Target: the bacterial ribonuclease VapC, with sequence MILDTNALSAFVDGDVAVGDILRRESRAALPVIVLGEFRYGIAMSRHRSDYEGWLERHLPAFDILTVTEDTAVVYAALRVALKKAAQPIPANDAWIAALALEHRLPVLSRDEHFDVVRGVRRRGW

Starting minibinder: MSLLQKLRKAATENEELVSEFVEKGMSAEEIVDEIGKEFIGLSFEELKRKMSKSDFDSLLIFVKKLAREIEERRRRR

Predicted complex (target, then binder):
Amino acid sequence: MILDTNALSAFVDGDVAVGDILRRESRAALPVIVLGEFRYGIAMSRHRSDYEGWLERHLPAFDILTVTEDTAVVYAALRVALKKAAQPIPANDAWIAALALEHRLPVLSRDEHFDVVRGVRRRGW
Amino acid sequence: MSLLQKLRKAATENEELVSEFVEKGMSAEEIVDEIGKEFIGLSFEELKRKMSKSDFDSLLIFVKKLAREIEERRRRR
Repeated sequence: MILDTNALSAFVDGDVAVGDILRRESRAALPVIVLGEFRYGIAMSRHRSDYEGWLERHLPAFDILTVTEDTAVVYAALRVALKKAAQPIPANDAWIAALALEHRLPVLSRDEHFDVVRGVRRRGW
Repeated sequence: MSLLQKLRKAATENEELVSEFVEKGMSAEEIVDEIGKEFIGLSFEELKRKMSKSDFDSLLIFVKKLAREIEERRRRR
């Protein structure tokens, strides 16, 4: 199960459904792109040190997914397919979708953009 | 050090014991119970009560990850 940024935020906030889903999954994964978005989102928060402390305690439970040359091949193919279908999605969502296809993992997200990407399985909560 | 950090440290420092539990087919919950009792003096139920929900969920997710990594290393032999 790959978490997007909204799923990570919900898990940090103690969302029961997200926690239960992740506890039942065989694998929990975080794209490095999602970590970058989350850290940017908290950068100006008065609670930033609490959030960074949370990440330090919890990151060891996750597989951290990096972007590689193999990811770039998948990303280009899916971006071309979406452009031809007139269904473009934000670049960061396309990178997350590429990782989901590459690793054969579903995406935990409330963002329906993933539903237009062939082969990506999205789970909501 | 938090209970989450203590339990992760105990599990990683005692990987041979964790490997025995994985071979017996123990669940992540059962492994947490054994590690908690042996190295921290707390049962699974005591840990569930004392830890925040996110810390407790992360502990179980971590133990599943460790068990998977142990199994993967064994398959390469």

Every structure and effect described here came from computational prediction rather than measurement.

## Candidate 1: I61->Y

Carrying I61->Y, the binder was predicted to bind far more weakly than the starting design. I61, in binder helix 5, had rested against target L22 and A61. The variant could not be placed reliably on the target, perhaps because a tyrosine ring was too bulky for this spot.

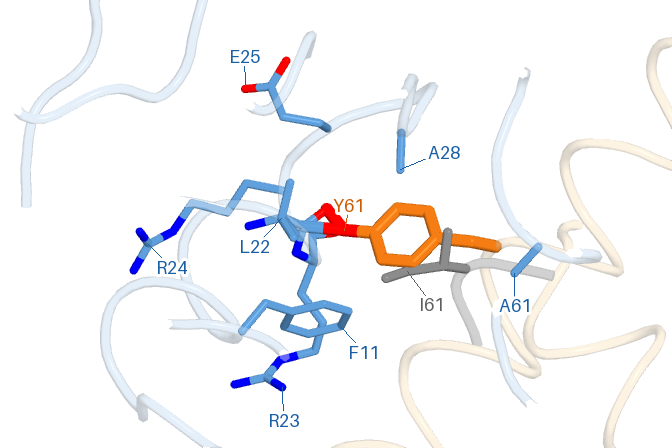
I61->Y near target L22, A28 and A61, with the old side chain gray, the new one orange and target residues blue. Each close-up shows one of several predicted models, with close polar atoms joined by dashes; the description keeps to bonds found in a majority of the models.

## Candidate 2: R8->K

The binder bearing R8->K was expected to stick less well than the working design, still the starting sequence. R8, in helix 1, had hydrogen-bonded to the backbone of target R57 and leaned on target P60. Lysine kept the bond and the charge but lost P60, suggesting that arginine's broad, flat end mattered.

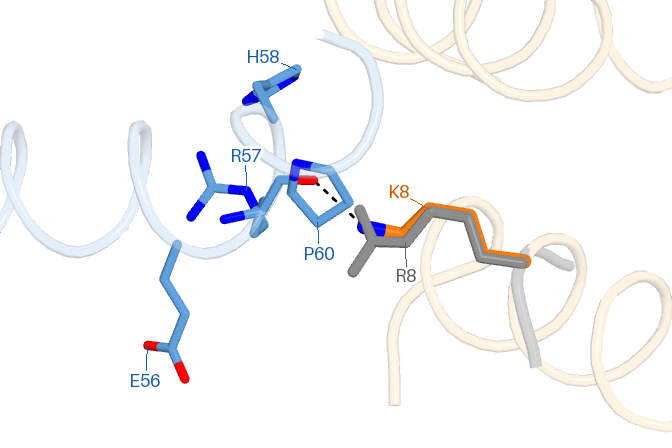
R8->K beside target R57, H58 and P60.

## Candidate 3: S54->P and D57->V

Together, S54->P and D57->V made the predicted interaction much stronger, and both were carried forward into the working design. At helix 5 position 54, a hydrogen bond to target W54 gave way to proline lying against target F11. Valine at 57 gave up a salt bridge with target R23, but kept touching F11 and G19 and added packing against L22 and R23. Binder I61 also reached target A28, and binder Q5 met target R57. Nonpolar side chains probably suited this largely hydrophobic patch, though neither substitution was tested alone.

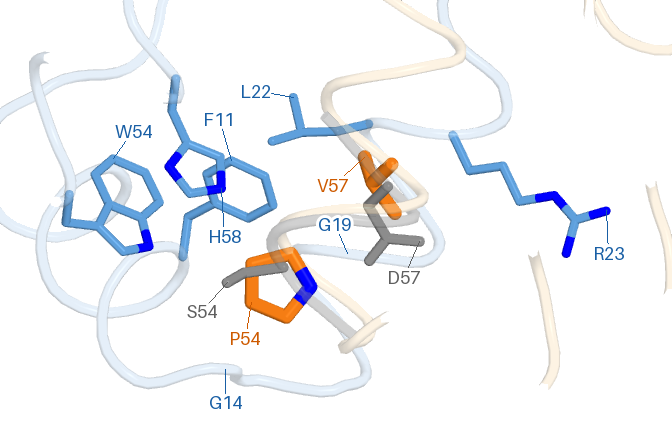
S54->P and D57->V near target F11, G19, L22, R23 and W54.

## Candidate 4: R8->Y

With R8->Y, predicted binding held about steady, and the working design kept arginine. Tyrosine preserved the hydrogen bond to the target R57 backbone and, unlike lysine, the contact with target P60. Covering that proline therefore seemed to matter more than a positive charge.

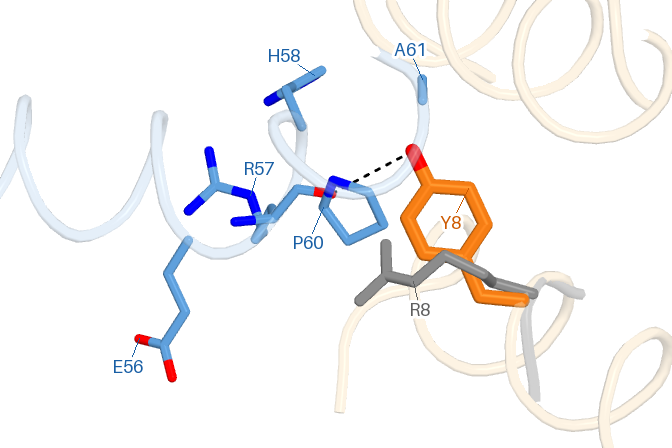
R8->Y beside target R57 and P60.

## Candidate 5: P54->E and L60->N

Carrying P54->E and L60->N, the binder was greatly impaired in predicted binding. Glutamate only grazed target F11, where proline had nestled, and binder V57 lost target L22. Asparagine still lay along target R23, as leucine had. Making this face of helix 5 more polar may have loosened its fit, and a new salt bridge from binder E29 to target R23 did not compensate.

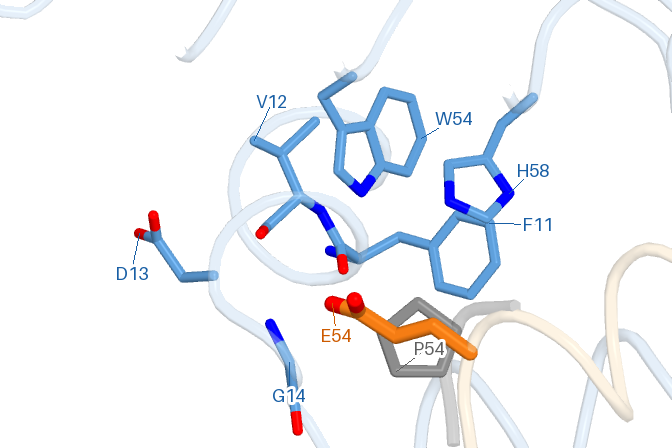
P54->E near target F11, G14 and W54.

## Candidate 6: K48->I and K64->R

The binder bearing K48->I and K64->R was predicted to stick about as well as the working design, and neither was adopted. Isoleucine removed a positive charge in helix 4 near target R23, with no evident benefit. Arginine at 64 reproduced lysine's hydrogen bonds to the backbone of target R23 and E25 and its contact with S26, as one long donor might for another.

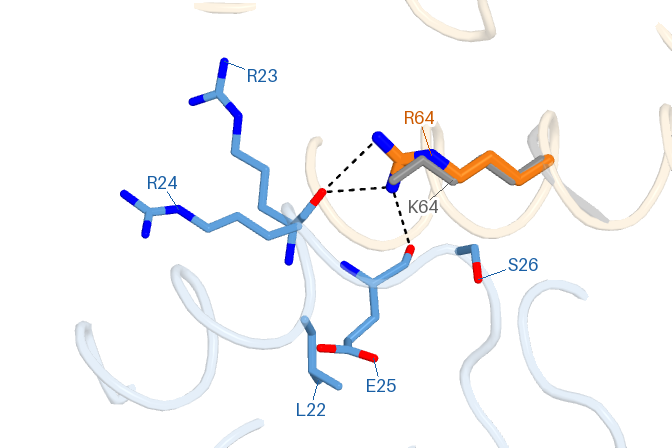
K64->R beside target R23, E25 and S26.

## Candidate 7: I61->L

Relative to the working design, I61->L strengthened the predicted interaction, and it was carried forward. Isoleucine had touched target L22, A28 and A61, whereas leucine retained only A28, so the contacts did not explain the gain. Leucine branches farther from the backbone and generally suits helices better, which may have helped without adding tyrosine's bulk.

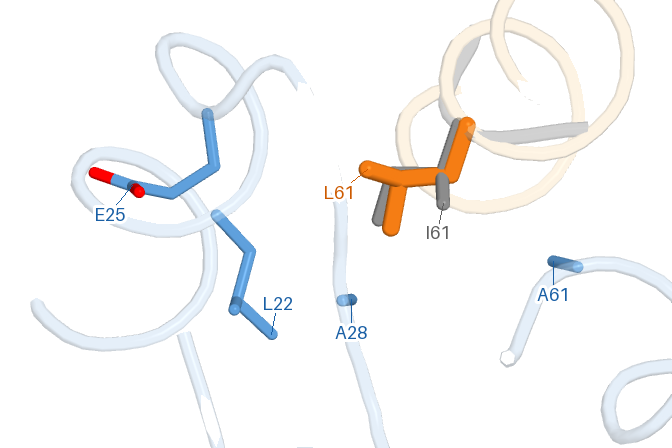
I61->L among target L22, A28 and A61.

## Candidate 8: S58->A and L59->N

With S58->A and L59->N, predicted binding weakened. Alanine sat against target H58 as serine had, and position 59 had no lasting target contact before or after. The contacts left the cause unclear. Losing serine's hydroxyl, which hydrogen-bonded to target H58 in some models, could have contributed, as could asparagine's poor fit in helices.

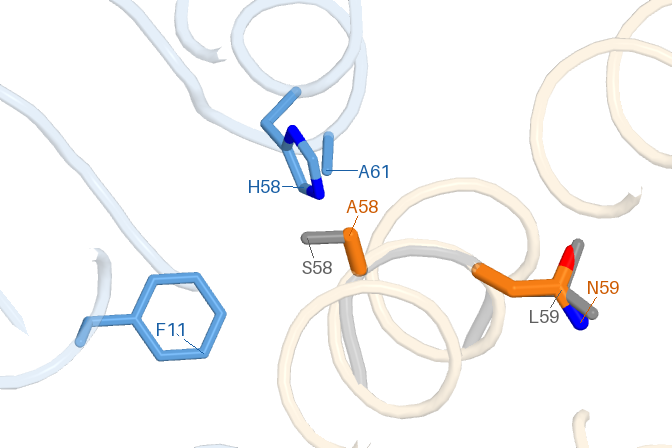
S58->A and L59->N near target F11, H58 and A61.

## Candidate 9: M51->A and S58->A

Carrying M51->A and S58->A, the binder fell below the working design in predicted binding. Loop position 51 stayed clear of the target, and A58 again touched target H58. Helix 1 contacts changed, however: binder L4 lost target R57 and H58, and binder R8 lost target P60. S58->A had now appeared in successive weaker candidates, making it a suspect.

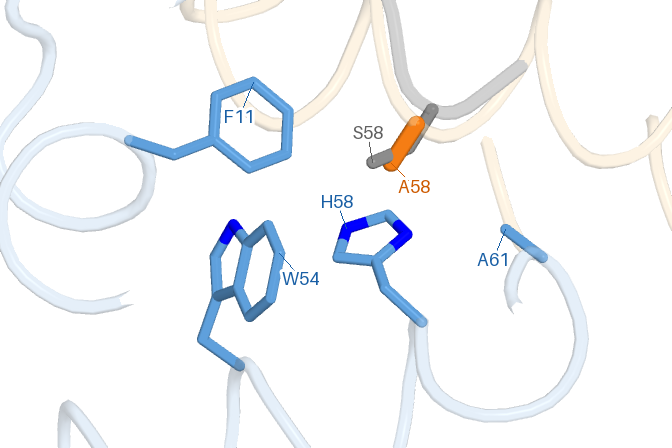
S58->A near target F11, W54 and H58.

## Candidate 10: M51->A and L66->K

The binder bearing M51->A and L66->K was expected to stick about as well as the working design, which stayed unchanged. Neither position engaged the target steadily with either side chain, while binder S58 gained a hydrogen bond to target H58. Tolerance of M51->A here pointed further toward S58->A as the earlier liability, without isolating it.

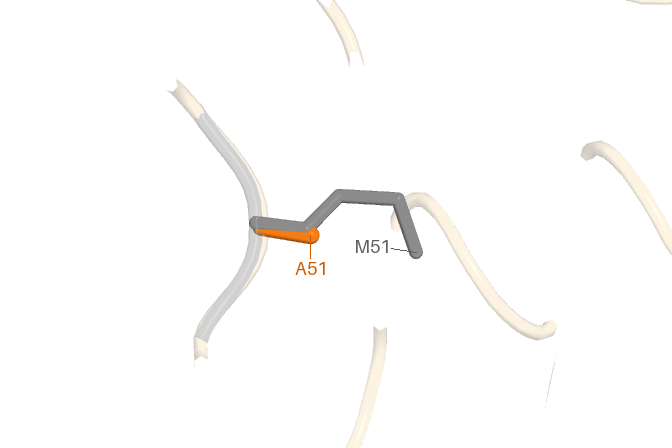
M51->A, with no target residue close enough to be drawn.

## Candidate 11: S58->H and L61->I

S58->H with L61->I made the predicted interaction far weaker. Serine had touched target H58 and leucine target A28, but the variant yielded no trustworthy binding arrangement. Isoleucine had allowed a bound arrangement in earlier designs, so crowding by histidine was the likelier main cause.

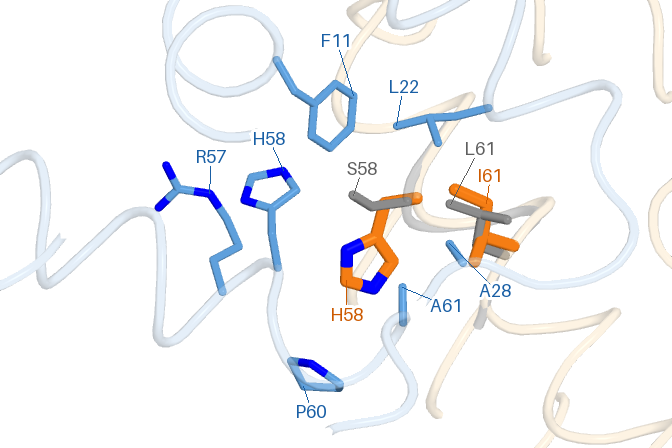
S58->H and L61->I near target A28, H58 and A61.

## Candidate 12: L4->K and K64->H

With L4->K and K64->H, predicted binding dropped sharply. L4 had lain against target R57 and H58, and K64 had bonded to the backbone of target R23 and E25. The complex could not be modelled reliably. Lysine at 4 may have been repelled by target R57, or histidine may have been too short to replace K64.

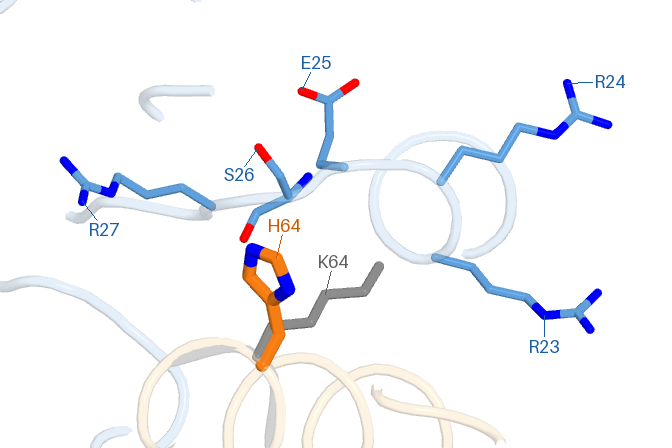
K64->H laid onto the earlier design's pose, beside target R23, E25 and S26.

## Candidate 13: R8->W and S58->V

Carrying R8->W and S58->V, the binder was severely impaired in predicted binding. Tryptophan covered target P60 but lacked the hydrogen bond to the target R57 backbone. Valine touched target F11 and A61 as well as H58, while binder L4 and Q5 lost target R57. Either larger side chain might have pushed helix 1 out of place.

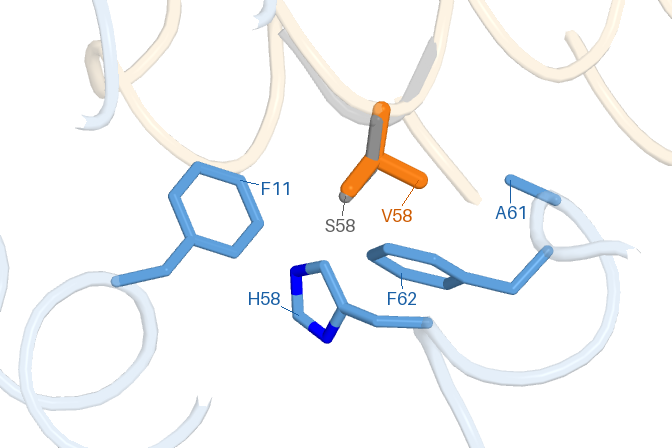
S58->V among target F11, H58 and A61.

## Candidate 14: F44->Q and S58->H

The binder bearing F44->Q and S58->H was predicted to stick far worse than the working design. In helix 4, glutamine lost phenylalanine's faint contact with target R23. Histidine bonded to the target H58 backbone and pressed against target H58, P60 and A61, yet binder L4 and Q5 lost their hold. Extra contacts at 58 again seemed to come at helix 1's expense, although F44->Q may also have hurt.

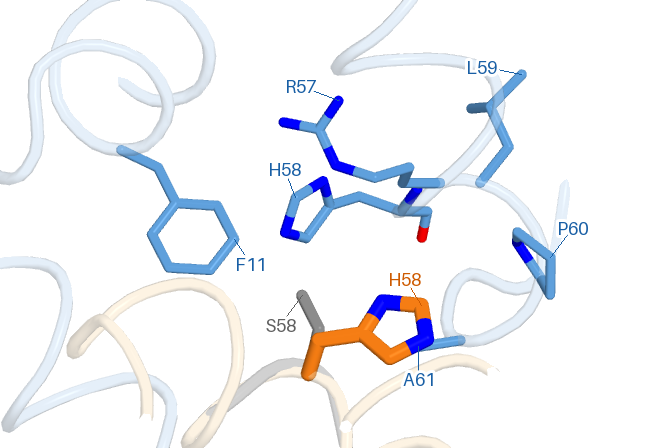
S58->H beside target H58, P60 and A61.

## Candidate 15: L7->M

L7->M left the predicted interaction essentially unchanged and was not adopted. Neither side chain at this helix 1 position made lasting contact with the target, consistent with a tolerated hydrophobic swap. Binder S58 gained a hydrogen bond to target H58 without evident benefit.

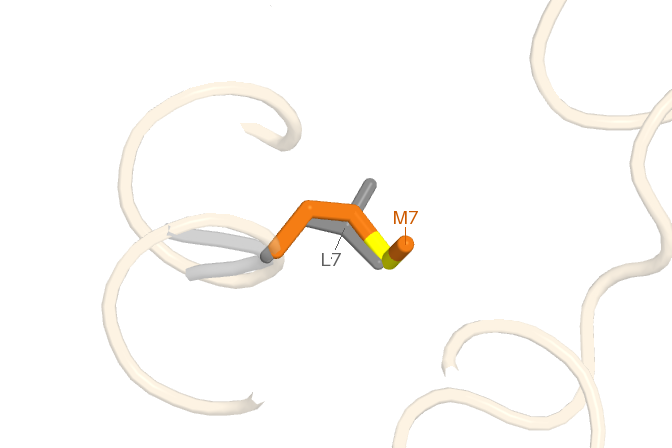
L7->M, with no target residue near enough to be shown.

## Candidate 16: L4->I and D55->E

With L4->I and D55->E, predicted binding weakened greatly. Isoleucine only brushed target R57 and H58, where leucine had fitted closely. Glutamate touched target H58 but lost aspartate's hydrogen bond to it, although binder S58 formed one. Both swaps preserved chemical character, suggesting that exact shape and reach mattered here.

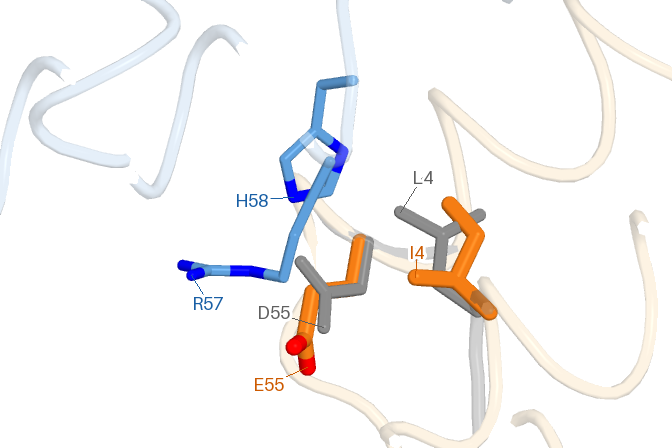
L4->I and D55->E beside target R57 and H58.

## Final design

The best design overall was candidate 7, combining S54->P, D57->V and I61->L. It had a confidently modelled interface and was predicted to bind far better than the start.

Final sequence: MSLLQKLRKAATENEELVSEFVEKGMSAEEIVDEIGKEFIGLSFEELKRKMSKPDFVSLLLFVKKLAREIEERRRRR

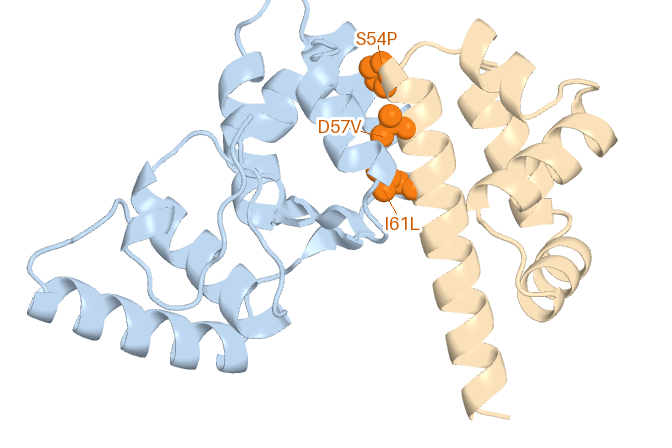
The final complex, with the target pale blue, the binder pale orange and side chains that differ from the start as orange spheres.

## What the predictions favored

Binder helix 5 carried most of the interface. The predictions favored compact nonpolar side chains, binder P54 and V57, against the target patch of F11, G19, L22 and R23, and leucine at 61 against target A28. Beside target H58, they favored binder D55 and the small, polar S58; every candidate that replaced this serine fared worse, though always with a second substitution.

Farther along, binder F62 covered target P60 and A61, while long donors, K64 (or arginine), K65 and R68, reached the target backbone. Of these, only position 64 was varied. In helix 1, the predictions favored leucine at 4 against target R57 and H58, and arginine or tyrosine at 8, bonding to the target R57 backbone while covering P60.

The clearest things to avoid were tyrosine at binder position 61 and lysine at 8. Paired substitutions also argued against enlarging 58, making 54 and 60 polar, or disturbing L4 and D55.